The target was a DUF4258 domain-containing protein from Pseudomonadota.

Target sequence: MFCRRFERQVHVTRHARERMLERNISEAQLVELLETGDTRFKDDTRLWIAKAFPKRTDNLVCAAVVLEDLLVVKTVMHHFDWEAMP

Starting minibinder sequence: SKKKLPPALRAHALIEYTLEYFMFMIEPPPGKKSGSDAENAGLDRVEALLERLLKEAMAKHAKSPYAADFPKLEAEFLKAREKFRKQRAAQQQ

Structure prediction before any mutation:
């Protein structure tokens, strides 16, 4: 799995895969999220990427990622709202 | 997109992503052993918020479809809290 936006291979952690299954987020949706989602950087390497998906009813889907040699997907969230982020 | 969620689902969703945020943020940035003092102070507040949200959800939504999920989320929170507290203790050596 490659992300063109960040020029990196994508590594999905075990935790992130478990959350994808629980929250019905497909690999295709994850790729679309990473390539086209709105970004908010915490620092040079840590960011959130979020977007709404037309066929979903759970507001925003969000990935929390770390930019290393790989794009590491640490977790995914749903029912996400930028305004409620701590 | 702005449809009002049922109160129990709102509580469940808020706890879920706040916990994911906490677990993500307690991991140090690549190449570092700890976050900044400001980040850690912010995480102390998120820890306290999660404790409050879980206590309130278990009390208010015990008969909702999500009642069985709150103890599971609490278990995940306690594990993350312990990890965070161990990191903080190690930094003070």
């Amino acid at each position: 799995m490659f992300c063109r936006r960040f020029e990196r291979q994508v590594h999905v952690t075990r935790h992130a895969r478990e959350r994808m299954l629980e929250r019905n987020i497909s690999e295709a949706q994850l790729v679309e999220l990473l390539e086209t989602g709105d970004t908010r950087f915490k620092d040079d390497t840590r960011l959130w990427i979020a977007k709404a998906f037309p066929k979903r009813t759970d507001n925003l889907v969000c990935a929390a990622v770390v930019l290393e040699d790989l794009l590491v997907v640490k977790t995914v969230m749903h029912h996400f709202d930028w305004e409620a982020m701590p | 997109s702005k449809k009002k969620l049922p109160p129990a689902l709102r509580a469940h969703a808020l706890i879920e992503y706040t916990l994911e945020y906490f677990m993500f943020m307690i991991e140090p940035p690549p190449g570092k052993k700890s976050g900044s003092d400001a980040e850690n102070a912010g995480l102390d507040r998120v820890e306290a918020l999660l404790e409050r949200l879980l206590k309130e959800a278990m009390a208010k939504h015990a008969k909702s479809p999500y009642a069985a999920d709150f103890p599971k989320l609490e278990a995940e929170f306690l594990k993350a809290r312990e990890k965070f507290r161990k990191q903080r203790a190690a930094q003070q050596q």

Every structure and outcome described here was predicted by computation, and none was measured.

## Round 1: Y17Q+M25S

Y17Q+M25S, in the binder's first helix, gave a better predicted binder than the starting design. Y17 had rested against the target's M77, F80 and A84; glutamine kept F80 and formed a hydrogen bond to the backbone of D81. M25 had packed against the target's K42 and W48, whereas serine hydrogen-bonded to K42 and made a backbone hydrogen bond with R46. Both edits traded bulk for polar pairing, and their shares in the gain could not be separated here. The pair was carried forward as the best design so far.

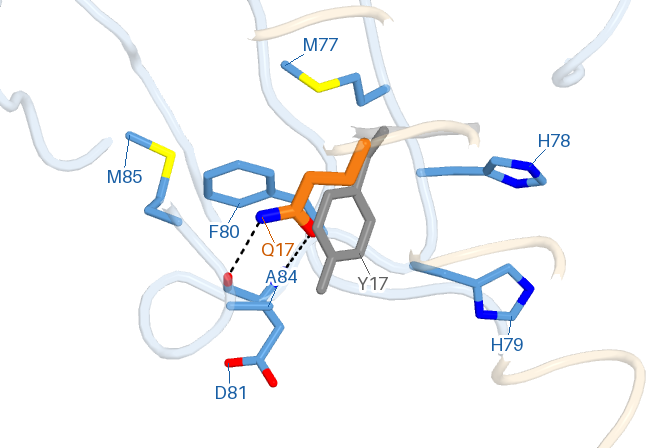
Y17Q, with the old side chain in gray, the new one in orange and target residues, including M77, F80 and D81, in blue. Throughout, dashed lines are the polar contacts of just the one model drawn; the text goes by what most predictions agree on, which may be fewer bonds.

## Round 2: E27D

E27D, in the loop after the binder's first helix, left predicted affinity about the same. Glutamate had only grazed the target's R46 and K74, while the shorter aspartate formed a salt bridge with K74. Exposed ion pairs often return little more than the cost of displacing water, which may have applied here. The edit was not kept.

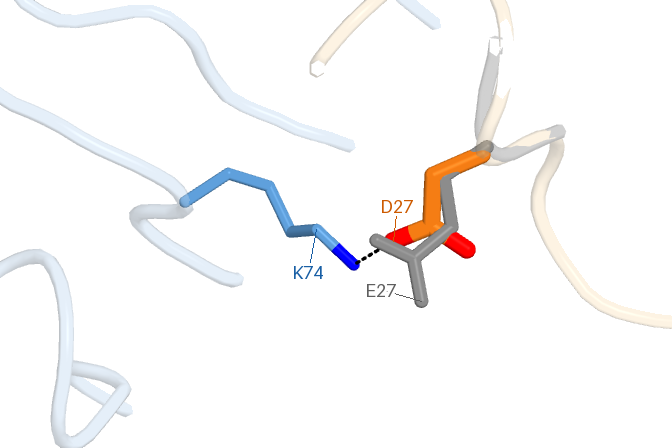
E27D beside the target's K74.

## Round 3: L9E+L14K

The predicted effect of L9E+L14K, both in the first helix, was neutral. L9 had leaned on the target's H79, and glutamate found no lasting partner. Lysine at position 14 brushed the target's A84, much as leucine had. Neither leucine appeared essential to the interface, and the best design so far stood.

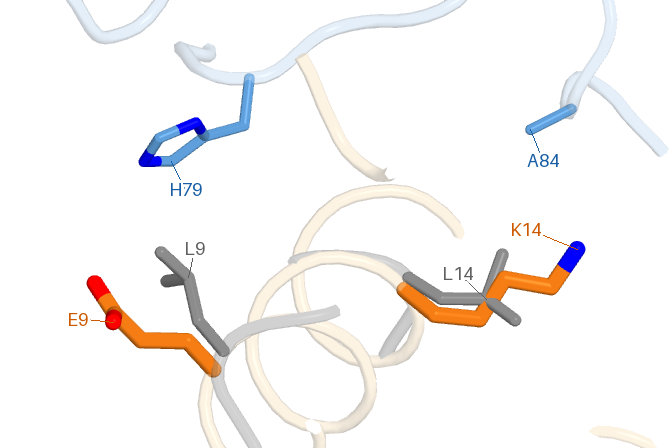
L9E+L14K with the target's H79 and A84.

## Round 4: Q17F+P29W

With Q17F+P29W, in the first helix and the following loop, predicted affinity fell sharply. Phenylalanine lay against the target's M77, F80 and A84 but could not replace glutamine's hydrogen bond to the D81 backbone. Tryptophan met the same target residues as proline, R46 and V66, and the binder's E20 lost its salt bridge to the target's R23. The missing polar contacts or a loop freed from proline's constraint could have been responsible. Both edits were dropped.

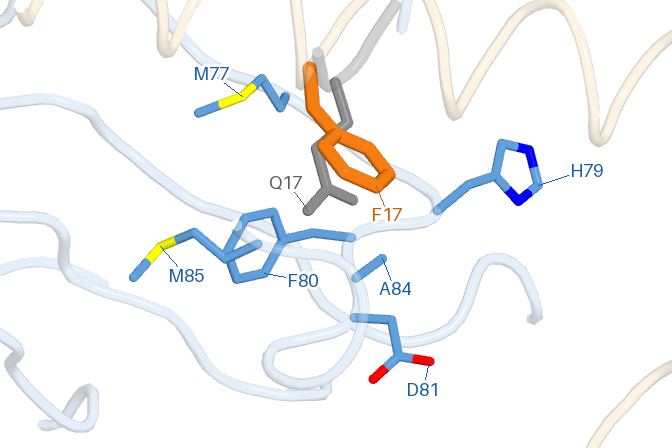
Q17F among target residues including M77, F80, D81 and A84.

## Round 5: F24E+E27Y

F24E+E27Y, near the end of the first helix and just beyond it, produced a large predicted loss. F24 had filled a site lined by the target's R46, W48, A64, V65 and K74. Glutamate touched K42 and W48 and made hydrogen bonds there, but gave up A64, V65 and K74. Y27 had no stable contact, and the binder's E20 lost its polar links to the target's H15, R19 and R23. A charge in place of the ring was the likelier cause, though it was not tested alone. Neither edit was retained.

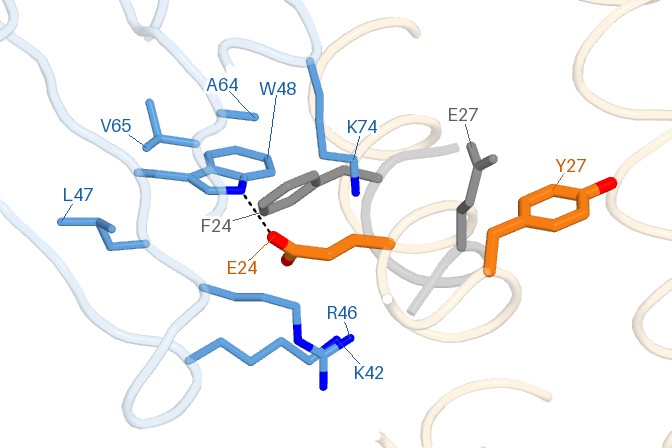
F24E+E27Y with target residues including R46, W48, A64, V65 and K74.

## Round 6: Q17F

Q17F on its own made a much poorer predicted binder and was discarded. The ring spread across the target's M77, F80, A84, M85 and P86, while the hydrogen bond to the D81 backbone disappeared, as did the one from the binder's S25 to the target's K42. Broader nonpolar contact apparently could not make up for an amide that paired with the backbone of this target loop. Q17F might therefore have accounted for the loss in round 4 without P29W.

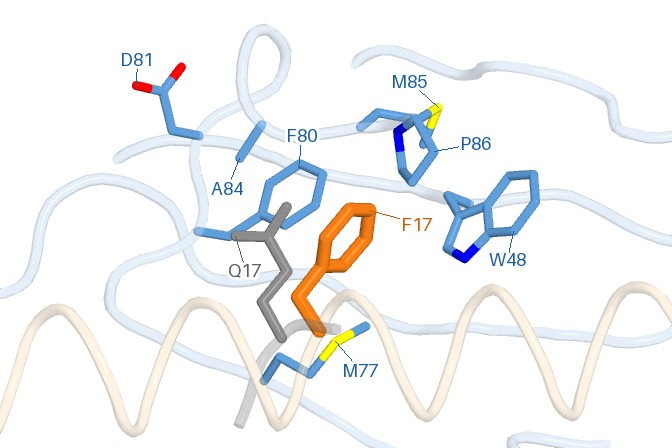
Q17F with target residues including M77, F80, D81, M85 and P86.

## Round 7: L9A+F24V

The design carrying L9A+F24V, both in the first helix, was predicted to bind far more weakly. Alanine lost touch with the target's H79, and valine kept only the target's W48 from the site that phenylalanine had occupied. Because L9 had been replaced without penalty in round 3, the damage probably came from position 24, where even a nonpolar residue seemed inadequate if it was small. The pair was set aside.

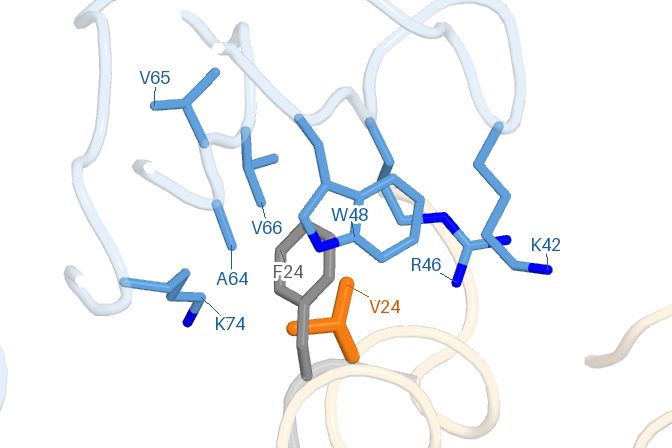
F24V with target residues including R46, W48, A64 and V65.

## Round 8: L9Q

L9Q, early in the first helix, made no appreciable difference to predicted binding. Glutamine barely reached the target's H79, and the binder's A13 also lost that contact, but the binder's L5 gained it. This edge of the interface seemed able to rearrange at little cost. The best design so far kept its leucine.

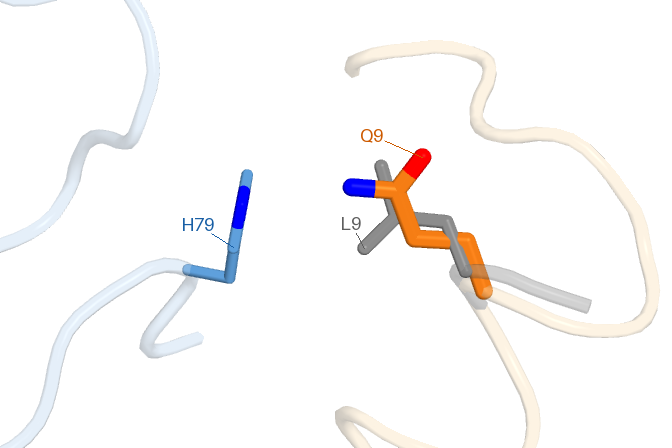
L9Q next to the target's H79.

## Round 9: E16P+E27G

E16P+E27G, in the first helix and the loop after it, had a strongly negative predicted effect. E16 had formed a salt bridge with the target's R23, which proline hardly touched. Glycine at position 27 retained only a faint contact with the target's R46. Besides removing a charge, proline lacks the backbone NH needed within a helix, so it may have distorted the main binding element; glycine may also have loosened the loop. Neither edit went forward.

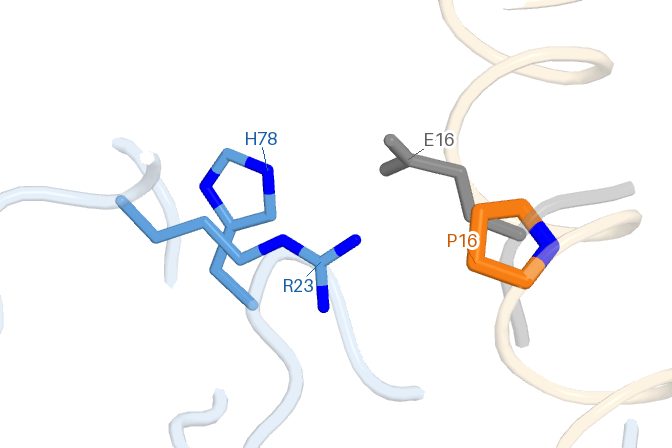
E16P with the target's R23 and H78.

## Round 10: L14K

Predicted affinity held steady with L14K alone. Leucine's marginal contact with the target's A84 gave way to a lysine with no regular partner. In agreement with round 3, this first-helix position appeared to lie outside the working interface, and the edit was not adopted.

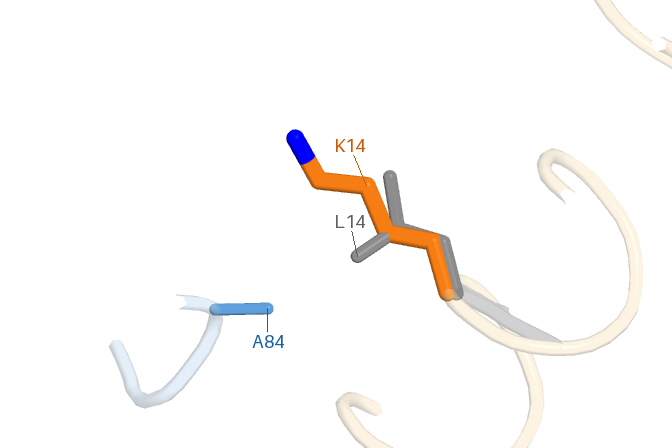
L14K near the target's A84.

## Round 11: L49Q

L49Q, in the binder's second helix, brought neither a predicted gain nor a loss. Neither leucine nor glutamine made a sustained contact with the target, so the added polar group presumably had nothing to recognize. The best design so far was unchanged.

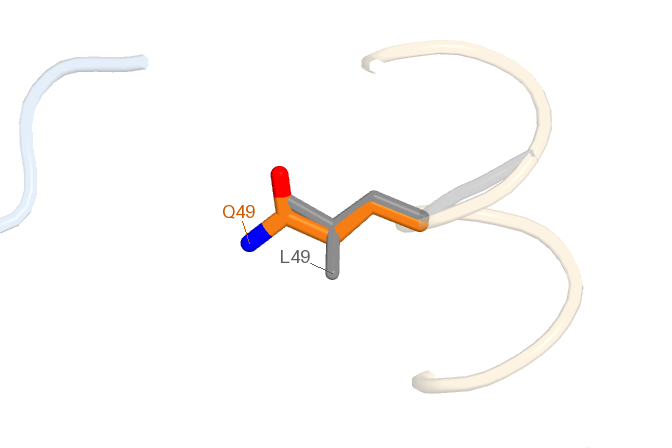
L49Q, with no target residue close enough to be drawn.

## Round 12: Q17H+F24Y

Q17H+F24Y, both in the first helix, yielded a far poorer predicted binder. Histidine sat against the target's M77 and F80 and hydrogen-bonded to the backbone of H78 instead of D81. Tyrosine preserved phenylalanine's packing and added hydrogen bonds to the target's backbone at L47 and V65. These plausible contacts did not readily explain so large a loss. Losing the D81 bond would fit the Q17F results, but a cost of burying the tyrosine hydroxyl could not be excluded. Both edits were left behind.

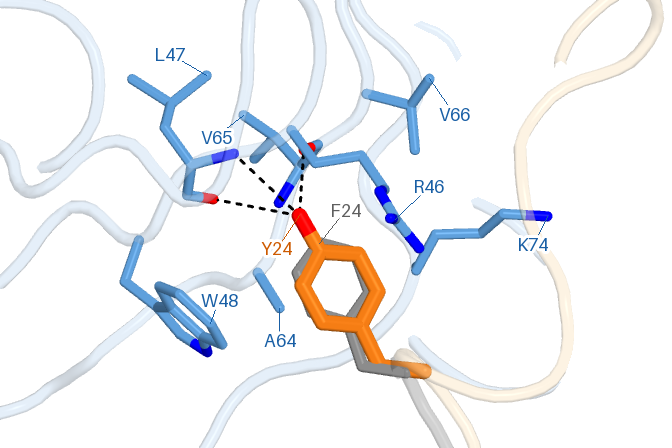
F24Y with target residues including L47, W48, A64 and V65.

## Round 13: E16Y+V46I

E16Y+V46I, in the first and second helices, lowered predicted affinity. Tyrosine hydrogen-bonded to the target's R19 and T75 and packed against R19 and M77, but the target's R23 lost its salt bridges to both E16 and E20 of the binder. Isoleucine touched the target's P86, as valine had. The new contacts probably failed to repay the loss of charge pairing at R23, although V46I may have contributed. The edits were not kept.

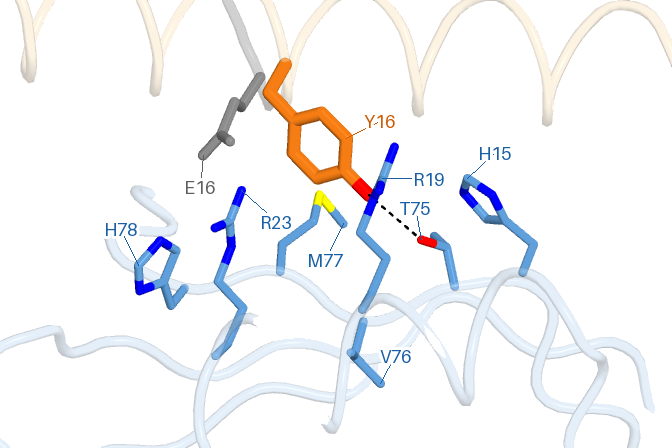
E16Y with target residues including R19, R23, T75 and M77.

## Round 14: E27P+K63G

With the loop edits E27P+K63G, the design was predicted to bind about as tightly as the best design so far. Position 27, previously in slight contact, gained a backbone hydrogen bond with the target's R46; position 63 had no consistent target contact before or after. The bond between the binder's S25 and the target's K42 vanished without a net penalty, as it had in rounds 3 and 8, suggesting that it was dispensable. The pair was not carried forward.

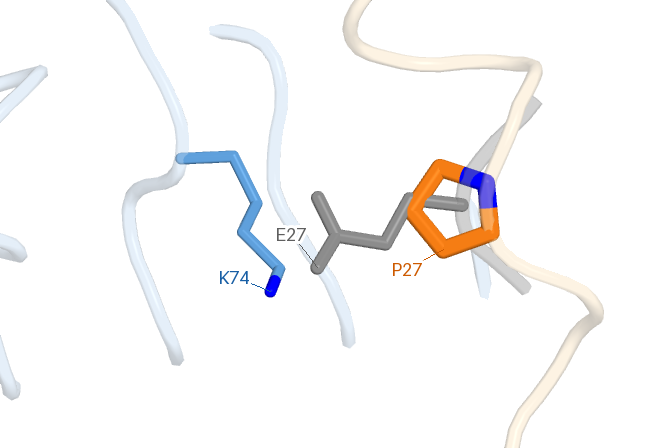
E27P beside the target's K74.

## Round 15: G35L

G35L, in the loop between the first two helices, raised predicted affinity. Glycine had made no lasting target contact, and leucine only skimmed the target's R46. Other binder residues gained contacts: M23 with the target's H15, F24 with its V66, and E27 with its R46 through a backbone hydrogen bond, while P29 lost V66. The benefit may thus have been indirect, with a less flexible residue settling the loop and the adjoining helix. This variant became the best design so far.

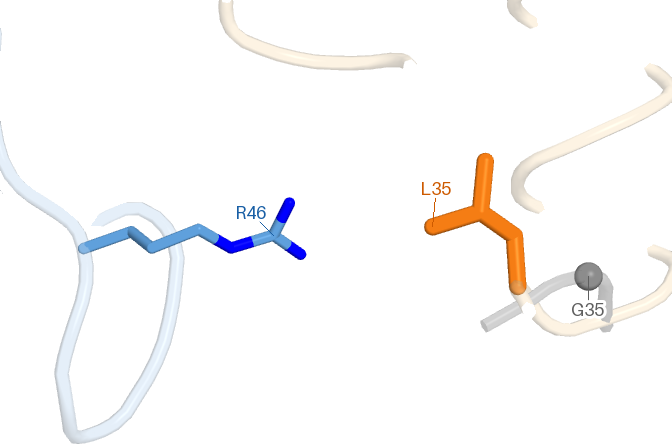
G35L near the target's R46.

## Round 16: P29K+V46L

Adding P29K+V46L, in that same loop and the second helix, led to a large predicted loss. Proline had rested on the target's R46; lysine instead lay against D43 and formed a salt bridge with D44. Leucine preserved valine's contact with the target's P86. The loop may have needed proline's shape more than a new ion pair, but the larger residue at binder position 46 could also have mattered. Both edits were dropped.

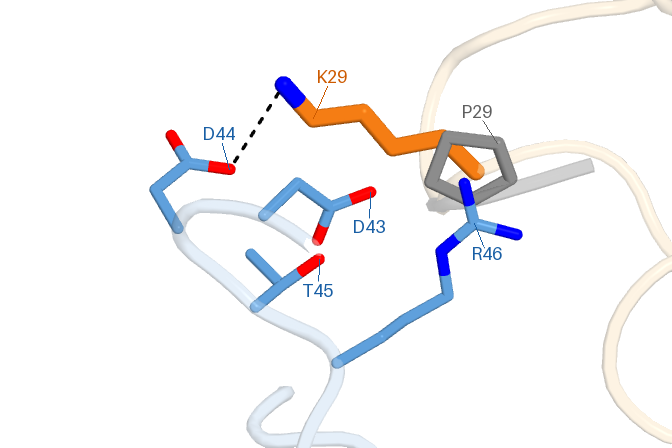
P29K with the target's D43, D44, T45 and R46.

## Round 17: P30S+K72E

P30S+K72E, in the loop after the first helix and in the third helix, gave a design predicted to bind more weakly. P30 had nestled against the target's T45, V66 and E68, whereas serine kept only a glancing contact with E68. Position 72 had no steady partner on the target with either charge. Lost proline packing was the simpler explanation, though an effect of K72E within the binder remained possible. Neither edit was retained.

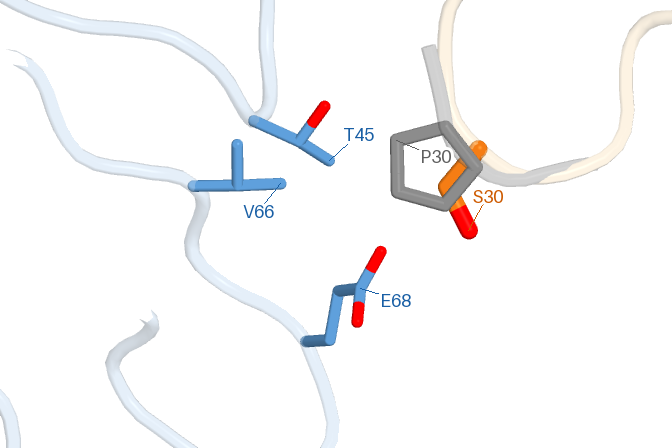
P30S with the target's T45, V66 and E68.

## The final design

The best design overall carried Y17Q+M25S+G35L and was a far better predicted binder than the starting design.

Final sequence: SKKKLPPALRAHALIEQTLEYFMFSIEPPPGKKSLSDAENAGLDRVEALLERLLKEAMAKHAKSPYAADFPKLEAEFLKAREKFRKQRAAQQQ

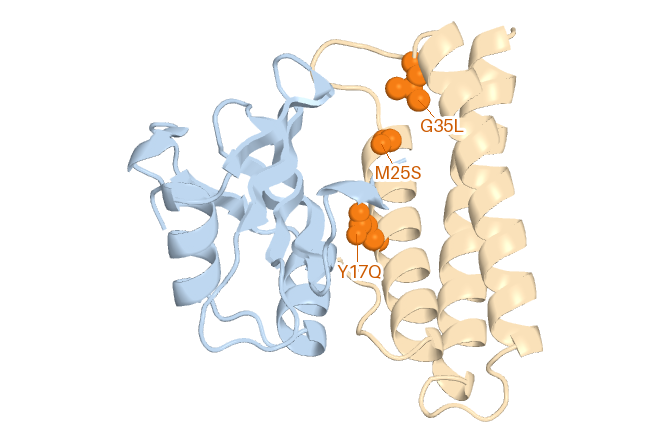
The final complex, with the target in pale blue, the binder in pale orange and the side chains of Y17Q+M25S+G35L as orange spheres.

## What the target wanted

The predictions favored a helix that combined an aromatic anchor with well-placed polar groups. Phenylalanine at binder position 24 filled the site around the target's W48, A64, V65 and V66. Glutamine at 17 lay on the target's F80 and bonded to the D81 backbone. The acidic E16 and E20 paired with the target's R23, and E20 also hydrogen-bonded to H15 and T75. The binder's Y21 covered the target's W48, M85 and P86, although neither it nor E20 was varied.

Toward the end of that helix and beyond it, the favored design had serine at 25, prolines at 29 and 30 against the target's surface around T45, R46 and V66, leucine rather than glycine at 35, and valine at 46 against the target's P86. Binder positions 9, 14, 27, 49 and 63 each accepted a substitution with little predicted change.

The clearest choice to avoid was phenylalanine at 17. The predictions also disfavored designs that replaced F24, E16 or either of those loop prolines, with the caution that these edits always came in pairs. Extra packing or new hydrogen bonds did not raise predicted affinity in any design that gave up the D81 backbone bond or the charge pairing at the target's R23.